User: What is the target, and where does the binder sit?

Advisor: It is a DUF465 domain-containing protein from Paenisporosarcina, possibly just one domain. The nanobody sits on a mostly helical site that mixes charged and hydrophobic side chains. Every structure and binding verdict here is a prediction from modelling, not a measurement.

User: The target sequence is: MSFFSKIFEAKNRRKTDRSIEQYNTKHGRLMSQVSEYEMIEKIDPTAEALILKRQLMKEKIILIERERNQLIQQLQTYIAKHKPASNSRYHVMLNKLNK

The starting nanobody is: QVQLVESGGGSVQAGGSLRLSCAASGKTLSSYNLGWFRQAPGKEREGVAALLTGSGRTYYADSVKGRFTVSLDNAKNTVYLQMNSLKPEDTALYYCAALDVYGGGYSTSDDDFYWGQGTQVTVSA

Co-folded model of the target and the binder:
Amino acid sequence: MSFFSKIFEAKNRRKTDRSIEQYNTKHGRLMSQVSEYEMIEKIDPTAEALILKRQLMKEKIILIERERNQLIQQLQTYIAKHKPASNSRYHVMLNKLNK
Amino acid sequence: QVQLVESGGGSVQAGGSLRLSCAASGKTLSSYNLGWFRQAPGKEREGVAALLTGSGRTYYADSVKGRFTVSLDNAKNTVYLQMNSLKPEDTALYYCAALDVYGGGYSTSDDDFYWGQGTQVTVSA
Repeated sequence: MSFFSKIFEAKNRRKTDRSIEQYNTKHGRLMSQVSEYEMIEKIDPTAEALILKRQLMKEKIILIERERNQLIQQLQTYIAKHKPASNSRYHVMLNKLNK
Repeated sequence: QVQLVESGGGSVQAGGSLRLSCAASGKTLSSYNLGWFRQAPGKEREGVAALLTGSGRTYYADSVKGRFTVSLDNAKNTVYLQMNSLKPEDTALYYCAALDVYGGGYSTSDDDFYWGQGTQVTVSA
């Protein structure tokens, strides 16, 4: 699933904000679920189905983090080239993504 | 780094009760999934109970279900293991462990867990 598309078009500003919020929520949920499964697996190492489910969740985390990292690079490149004001929307988006 | 110190172990007759404490410093335990483990001499360490703070769920090994209860006191930053109806088979060194609720993304090793030093529980017939 792609969270971010055409971030620099003015018509997409609200869509991009919503996508950043959706990414942060999903990322946090996946990270928390992985941690819960890791504790359960530590208590009961015979829970093989949970081990596989945790591994699949880790793969999903990697994929969505890769997309975030690509967006971060695009924002950094844009800021370096265009030098917008320090309180610009692009700086705000970058700060939200680095959380 | 979170630091964990267990206490409350001791000797008790079968059928008795003990409450173990695991006090934390450095970080608040509400950010961690919490577990109790035990190891008897000559045996592998085994899981006893967990408190999954993200969901609020608890998990118990079959051998202790209905007898042991894990709980967290956020104000004291302390996790407890209430042990009732103790049996000689419960004799072990008991450890608490903590795993960051948001830190479990990239590692599968025991290095992700923070461990206490343990407290001894001895149950005599």

Numbering is sequential along each chain. Mutations are always in the binder, and each design is made from and compared with the best so far, the reference.

In CDR3, Leu99 rests on target Ser35, Glu38 and Met39, and Asp110 pairs with target Lys42. Is L99R+D110E predicted to be enhancing, neutral or detrimental?

Advisor: Neutral, so the reference stays. Arg99 trades packing for a salt bridge to target Glu38, perhaps an even exchange, and Glu110 preserves the bridge to Lys42.

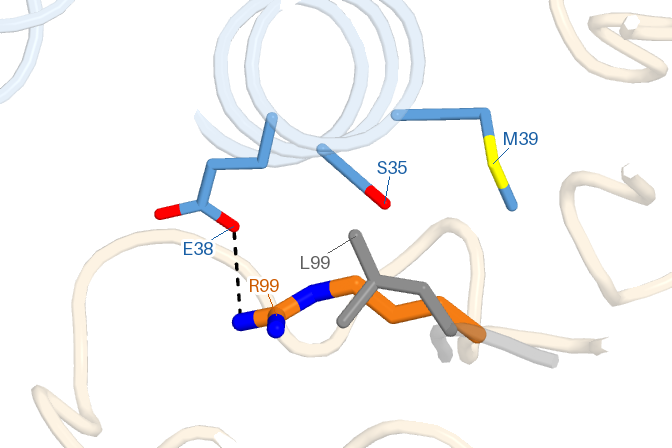
L99R near target Ser35, Glu38 and Met39, with the old side chain gray, the new orange and target residues blue. Only one of the repeated predictions is pictured each time, with dashes for its possible hydrogen bonds; the text counts only contacts that most of the models share.

User: Gly54 in CDR2 grazes target Glu36. In CDR3, Val101 contacts target Ser32 and Tyr106 hydrogen-bonds to target Glu65. What is your estimate for G54T+V101A+Y106D?

Advisor: It strengthens binding, by this estimate, and becomes the reference. Thr54 hydrogen-bonds to target Ser32 and Glu36, while Ala101 and Asp106 make only slight contact. Asp106 may suit the positive charge of nearby target Arg54 and Lys58, but no mutation can be credited alone.

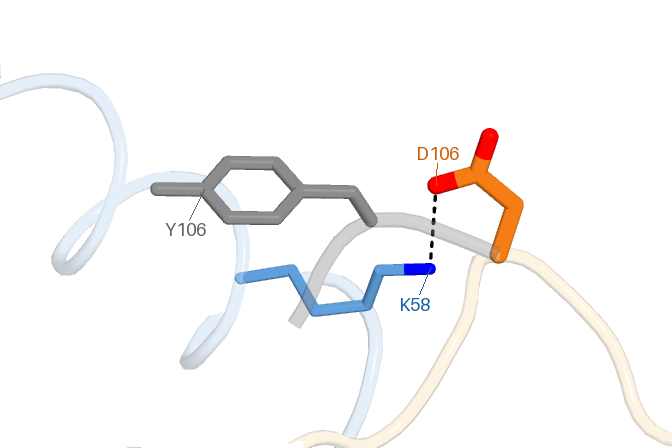
Y106D near target Lys58, with the old binder laid onto the new pose.

User: Leu52 in CDR2 lies against target Glu36, Met39 and Ile40. Ser55 hydrogen-bonds to Glu36, and Gly105's backbone to target Glu38 and Lys58. Is L52F+S55P+G105V predicted to strengthen or weaken binding?

Advisor: To weaken it greatly. Phe52 keeps the same partners and Val105 finds new packing, but Pro55, lacking both hydroxyl and backbone NH, loses Glu36. Binder Asn33 and Ala50 also lose target Met39, possibly displaced by the ring.

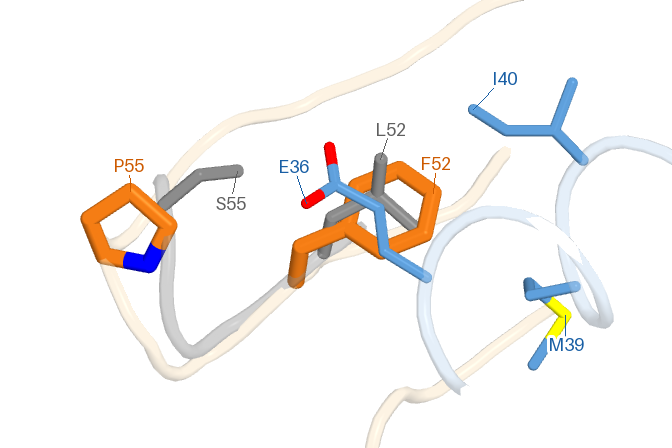
L52F and S55P near target Glu36, Met39 and Ile40.

User: Thr54 bonds to target Ser32 and Glu36. Tyr59 in CDR2 covers target Ile40 and Ile43 and hydrogen-bonds to Asp44. Would T54K+Y59D bind any differently?

Advisor: Yes, more weakly in the model. Lys54 keeps only Ser32, and Asp59 just brushes Ile40. Replacing a ring with a short acid beside hydrophobic residues and target Asp44 is a plausible cost.

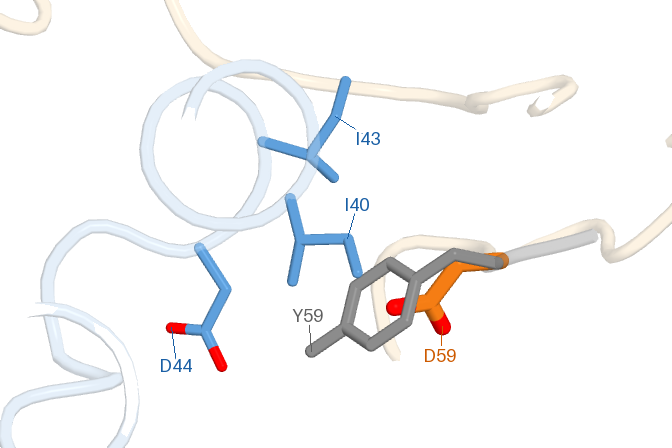
Y59D near target Ile40, Ile43 and Asp44.

User: Leu52 contacts target Glu36, Met39 and Ile40, while Ser107 in CDR3 skims target Glu38 and Arg54. Should L52Y+S107P bind less or more avidly?

Advisor: Less avidly, by prediction. Tyr52 retains its partners, and Pro107 adds packing and a backbone bond to target Lys42. Yet binder Ala50 again loses Met39, and Thr54 loses its Glu36 bond, suggesting that a ring at 52 crowds its neighbors.

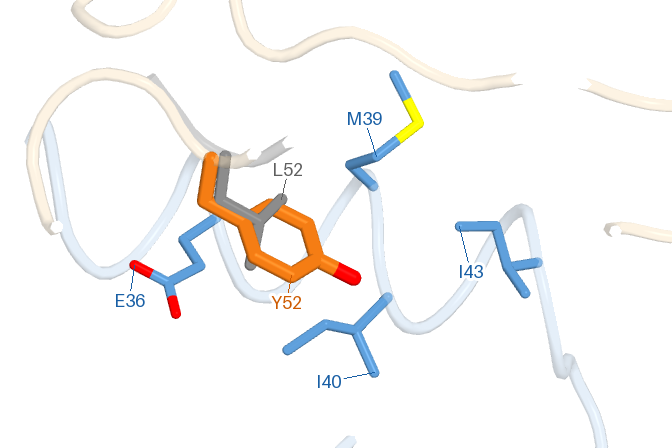
L52Y near target Glu36, Met39, Ile40 and Ile43.

User: Tyr59 covers the target's isoleucines and Leu99 reaches target Met39. Thr108 in CDR3 touches target Glu41 and bonds through its backbone to Lys42. How would you classify Y59D+L99V+T108K?

Advisor: As strongly detrimental in the prediction. No reliable pose emerges, so contacts cannot explain it. Shortening Leu99 may compound the loss of Tyr59.

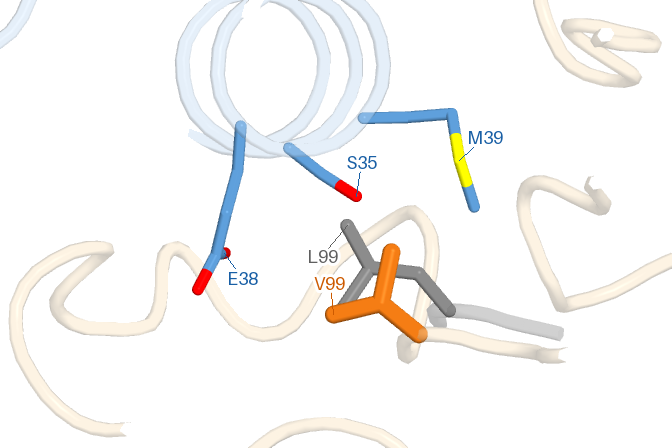
L99V with target Ser35, Glu38 and Met39.

User: Leu99 packs against target Ser35, Glu38 and Met39, and Thr108 against Glu41. What is your best estimate for L99Y+T108K?

Advisor: It preserves binding, by this estimate, and is not kept. Tyr99 gives up Met39 but hydrogen-bonds to Glu38. Lys108 hardly meets the target, though binder Ser107 picks up a backbone bond to target Lys42, perhaps compensating.

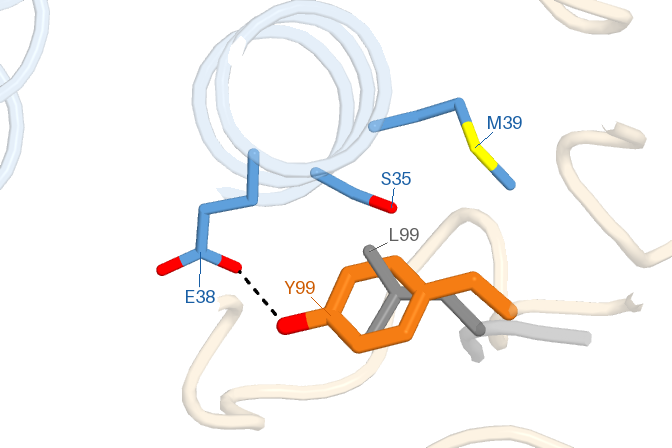
L99Y near target Ser35, Glu38 and Met39.

User: Thr54 bonds to target Ser32 and Glu36, and Thr108 to target Lys42. Is T54L+T108L predicted to strengthen or weaken binding?

Advisor: Neither; predicted binding stays about the same. Leu54 loses both hydrogen bonds, while Leu108 keeps the backbone bond and lies against target Glu38, Glu41 and Arg54. Either the changes offset each other or neither matters much.

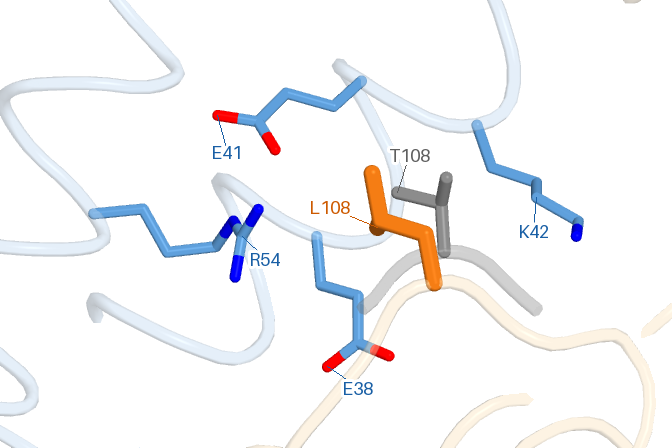
T108L near target Glu38, Glu41, Lys42 and Arg54.

User: Ala50 in CDR2 touches target Met39 and Ile43, Tyr59 covers Ile40 and Ile43, and Phe113 in CDR3 contacts Met39 and Lys42. Would A50R+Y59E+F113I change binding?

Advisor: Yes, it is predicted to be far weaker, with no dependable pose. Two charges placed against a hydrophobic patch, together with the loss of two rings, probably undo the packing.

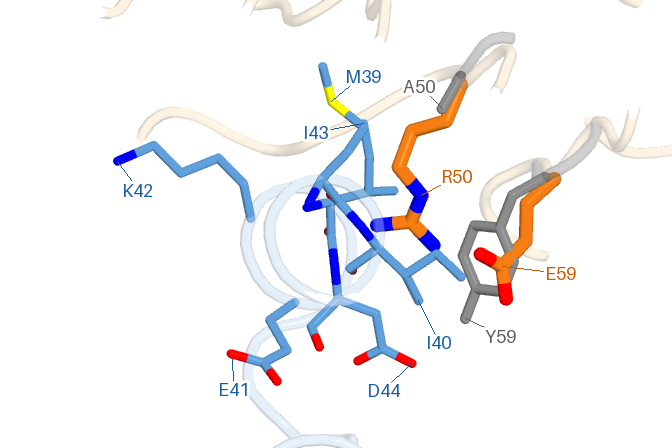
A50R and Y59E near target Met39 through Asp44, with the variant laid onto the earlier design's pose.

User: Thr54 bonds to target Ser32 and Glu36, and Gly105's backbone to Glu38 and Lys58. Does T54L+G105S bind less or more avidly?

Advisor: About equally, in the model. Both positions lose their hydrogen bonds and keep only glancing contact. With leucine tolerated again, Thr54's bonds look dispensable.

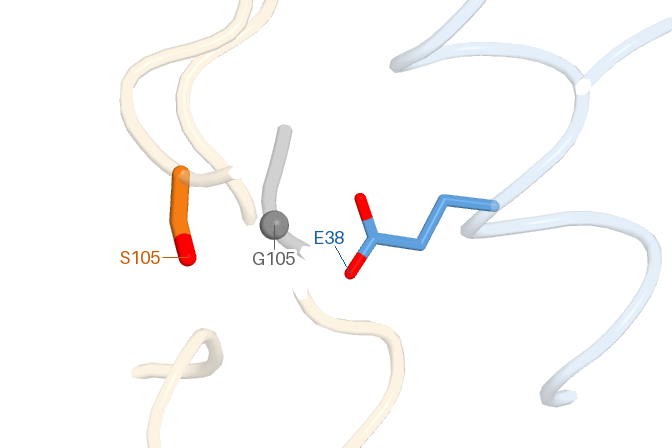
G105S near target Glu38.

User: Binder Gly35 in CDR1 and Ala97 in CDR3 each lightly touch target Met39. Is G35F+A97M enhancing, neutral or detrimental?

Advisor: Severely detrimental, as computed, and no trustworthy pose is found. These small residues may leave room for Met39, or larger ones may disturb the nanobody's own packing.

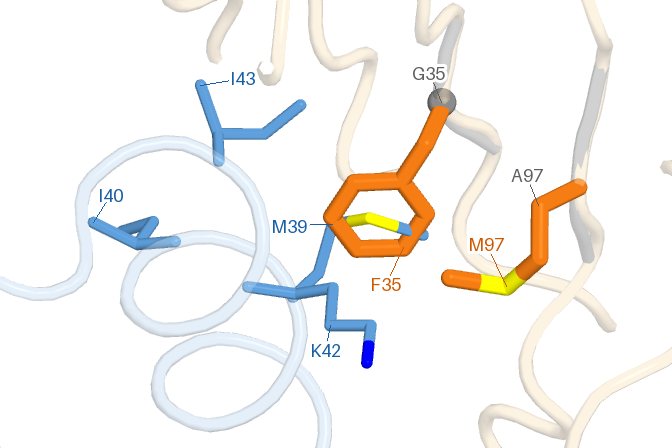
G35F and A97M near target Met39, Ile40, Lys42 and Ile43, with the variant laid onto the earlier design's pose.

User: Tyr102 in CDR3 leans on target Gly28 and Ser32, and Thr108 on Glu41. Would you estimate that Y102N+T108G strengthens, weakens or preserves binding?

Advisor: Preserves it, by this estimate. Asn102 only grazes target Met31, while Gly108 makes backbone bonds to target Glu38 and Lys42. Neither original side chain seems essential.

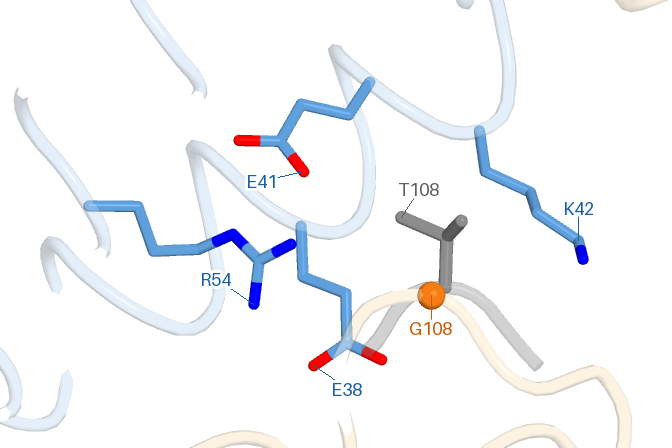
T108G near target Glu38, Glu41, Lys42 and Arg54.

User: Thr54 bonds to target Ser32 and Glu36, Tyr59 covers the isoleucines, and Gly103 in CDR3 skims target Met31. Which way is T54I+Y59D+G103Y predicted to move binding?

Advisor: It is predicted to weaken it. Tyr103 gains backbone bonds to target Met31 and Ser35 and packs against Glu38, but Ile54 and Asp59 make little contact, and binder Ala50 and Leu99 lose target Met39. Y59D, recurring in weaker designs, is the main suspect.

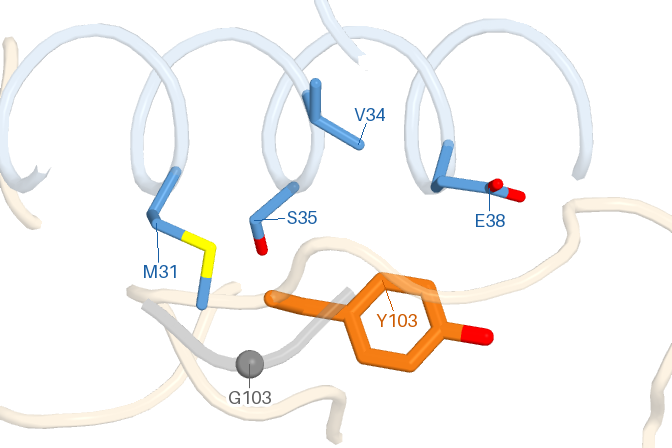
G103Y near target Met31, Val34, Ser35 and Glu38.

User: Binder Gly35 is just within reach of target Met39, and Asp106 of target Arg54 and Lys58. Would G35L+D106G bind differently from the reference?

Advisor: Yes, much more weakly by prediction, without a credible pose. Bulk at binder position 35 again looks suspect, although removing Asp106's charge could contribute.

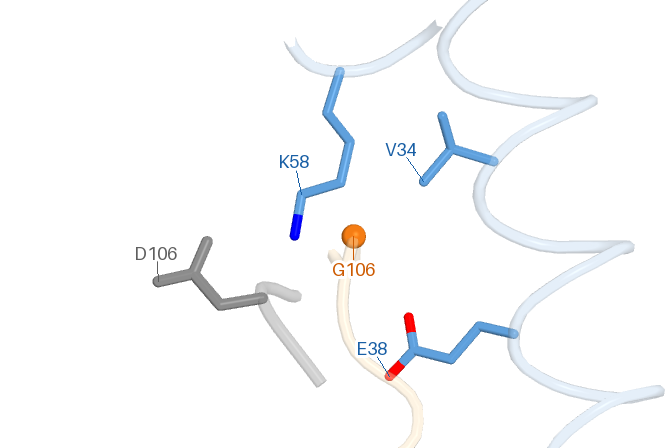
D106G near target Val34, Glu38 and Lys58, with the variant laid onto the earlier design's pose.

User: Gly103 brushes target Met31, while Thr108 contacts Glu41 and Lys42. Is G103R+T108A expected to bind less or more avidly?

Advisor: More avidly, as modelled, and it becomes the reference. Arg103 forms a salt bridge with target Glu38, and the backbones of Ala101, Arg103 and Gly104 bond to target Ser35. Ala108 makes little contact. Since position 108 tolerates varied residues, arginine is the likelier contributor, though it is not tested alone.

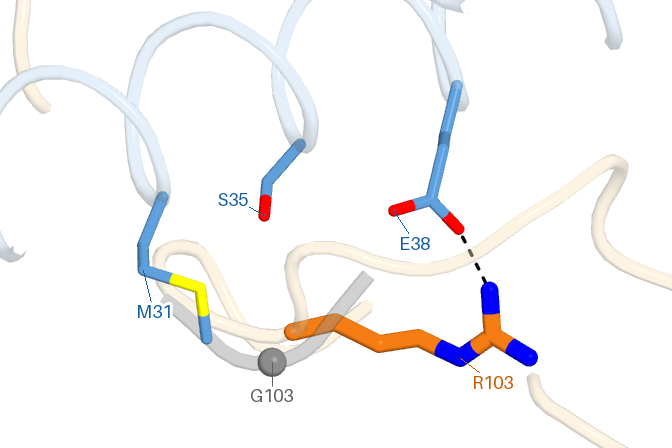
G103R near target Met31, Ser35 and Glu38.

User: Asn33 in CDR1 bonds to the backbone of target Ser35 and touches Met39, which binder Gly35 also grazes. How do you classify N33D+G35L?

Advisor: Predicted to be highly detrimental, with no convincing pose. Enlarging Gly35 may suffice, but Asp33 also replaces a hydrogen-bond donor with a negative charge near target Glu36.

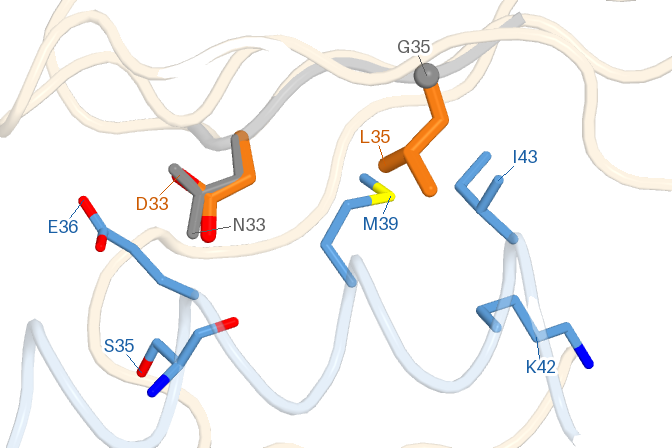
N33D and G35L near target Ser35, Glu36, Met39, Lys42 and Ile43, with the variant laid onto the earlier design's pose.

User: Asn33 contacts target Ser35 and Met39. In CDR3, Asp100 skims Ser35 and Ala108 skims Glu38 and Lys42. What is your estimate for N33G+D100Y+A108L?

Advisor: It weakens binding sharply, by this estimate, and the pose is unresolved. Leucine is tolerated at 108 in an earlier design, so losing Asn33's amide or adding bulk at 100 seems more likely responsible.

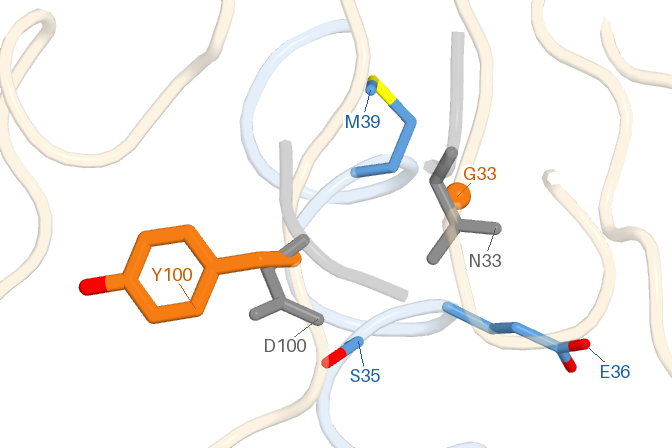
N33G and D100Y with target Ser35, Glu36 and Met39.

User: Which design is best overall?

Advisor: The one carrying G54T+V101A+G103R+Y106D+T108A. It is predicted to bind far better than the start, with moderate confidence in its interface.

Its sequence is: QVQLVESGGGSVQAGGSLRLSCAASGKTLSSYNLGWFRQAPGKEREGVAALLTTSGRTYYADSVKGRFTVSLDNAKNTVYLQMNSLKPEDTALYYCAALDAYRGGDSASDDDFYWGQGTQVTVSA

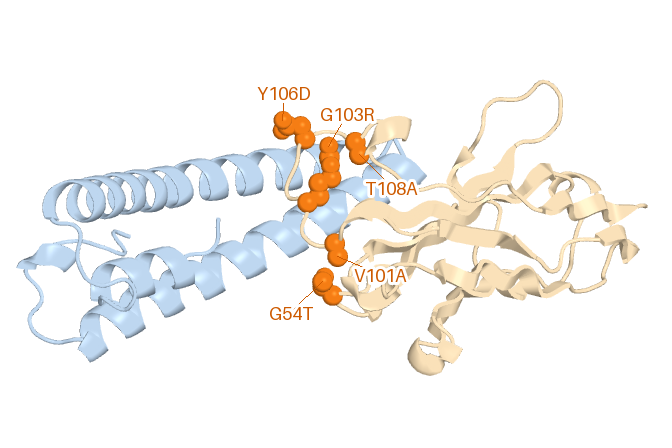
The final complex, with the target pale blue, the binder pale orange and side chains that differ from the start as orange spheres.

User: What does this target want from a binder?

Advisor: The predictions favor hydrophobic cover over target Met39, Ile40 and Ile43, supplied by binder Phe37, Ala50, Leu52, Tyr59 and Phe113, with Asn33's amide and a small Gly35 alongside. Around that patch they favor complementary polar groups: binder Ser55 and Arg57 at target Glu36, Arg103 at Glu38, Asp110 at Lys42, Tyr59's hydroxyl at Asp44, and the CDR3 backbone at Ser35.

Binder positions 54, 99, 102 and 108 appear more forgiving. The predictions disfavor acids at 59, rings at 52, bulk at 35 and replacing Asn33, though each of these is seen only in combination with other mutations.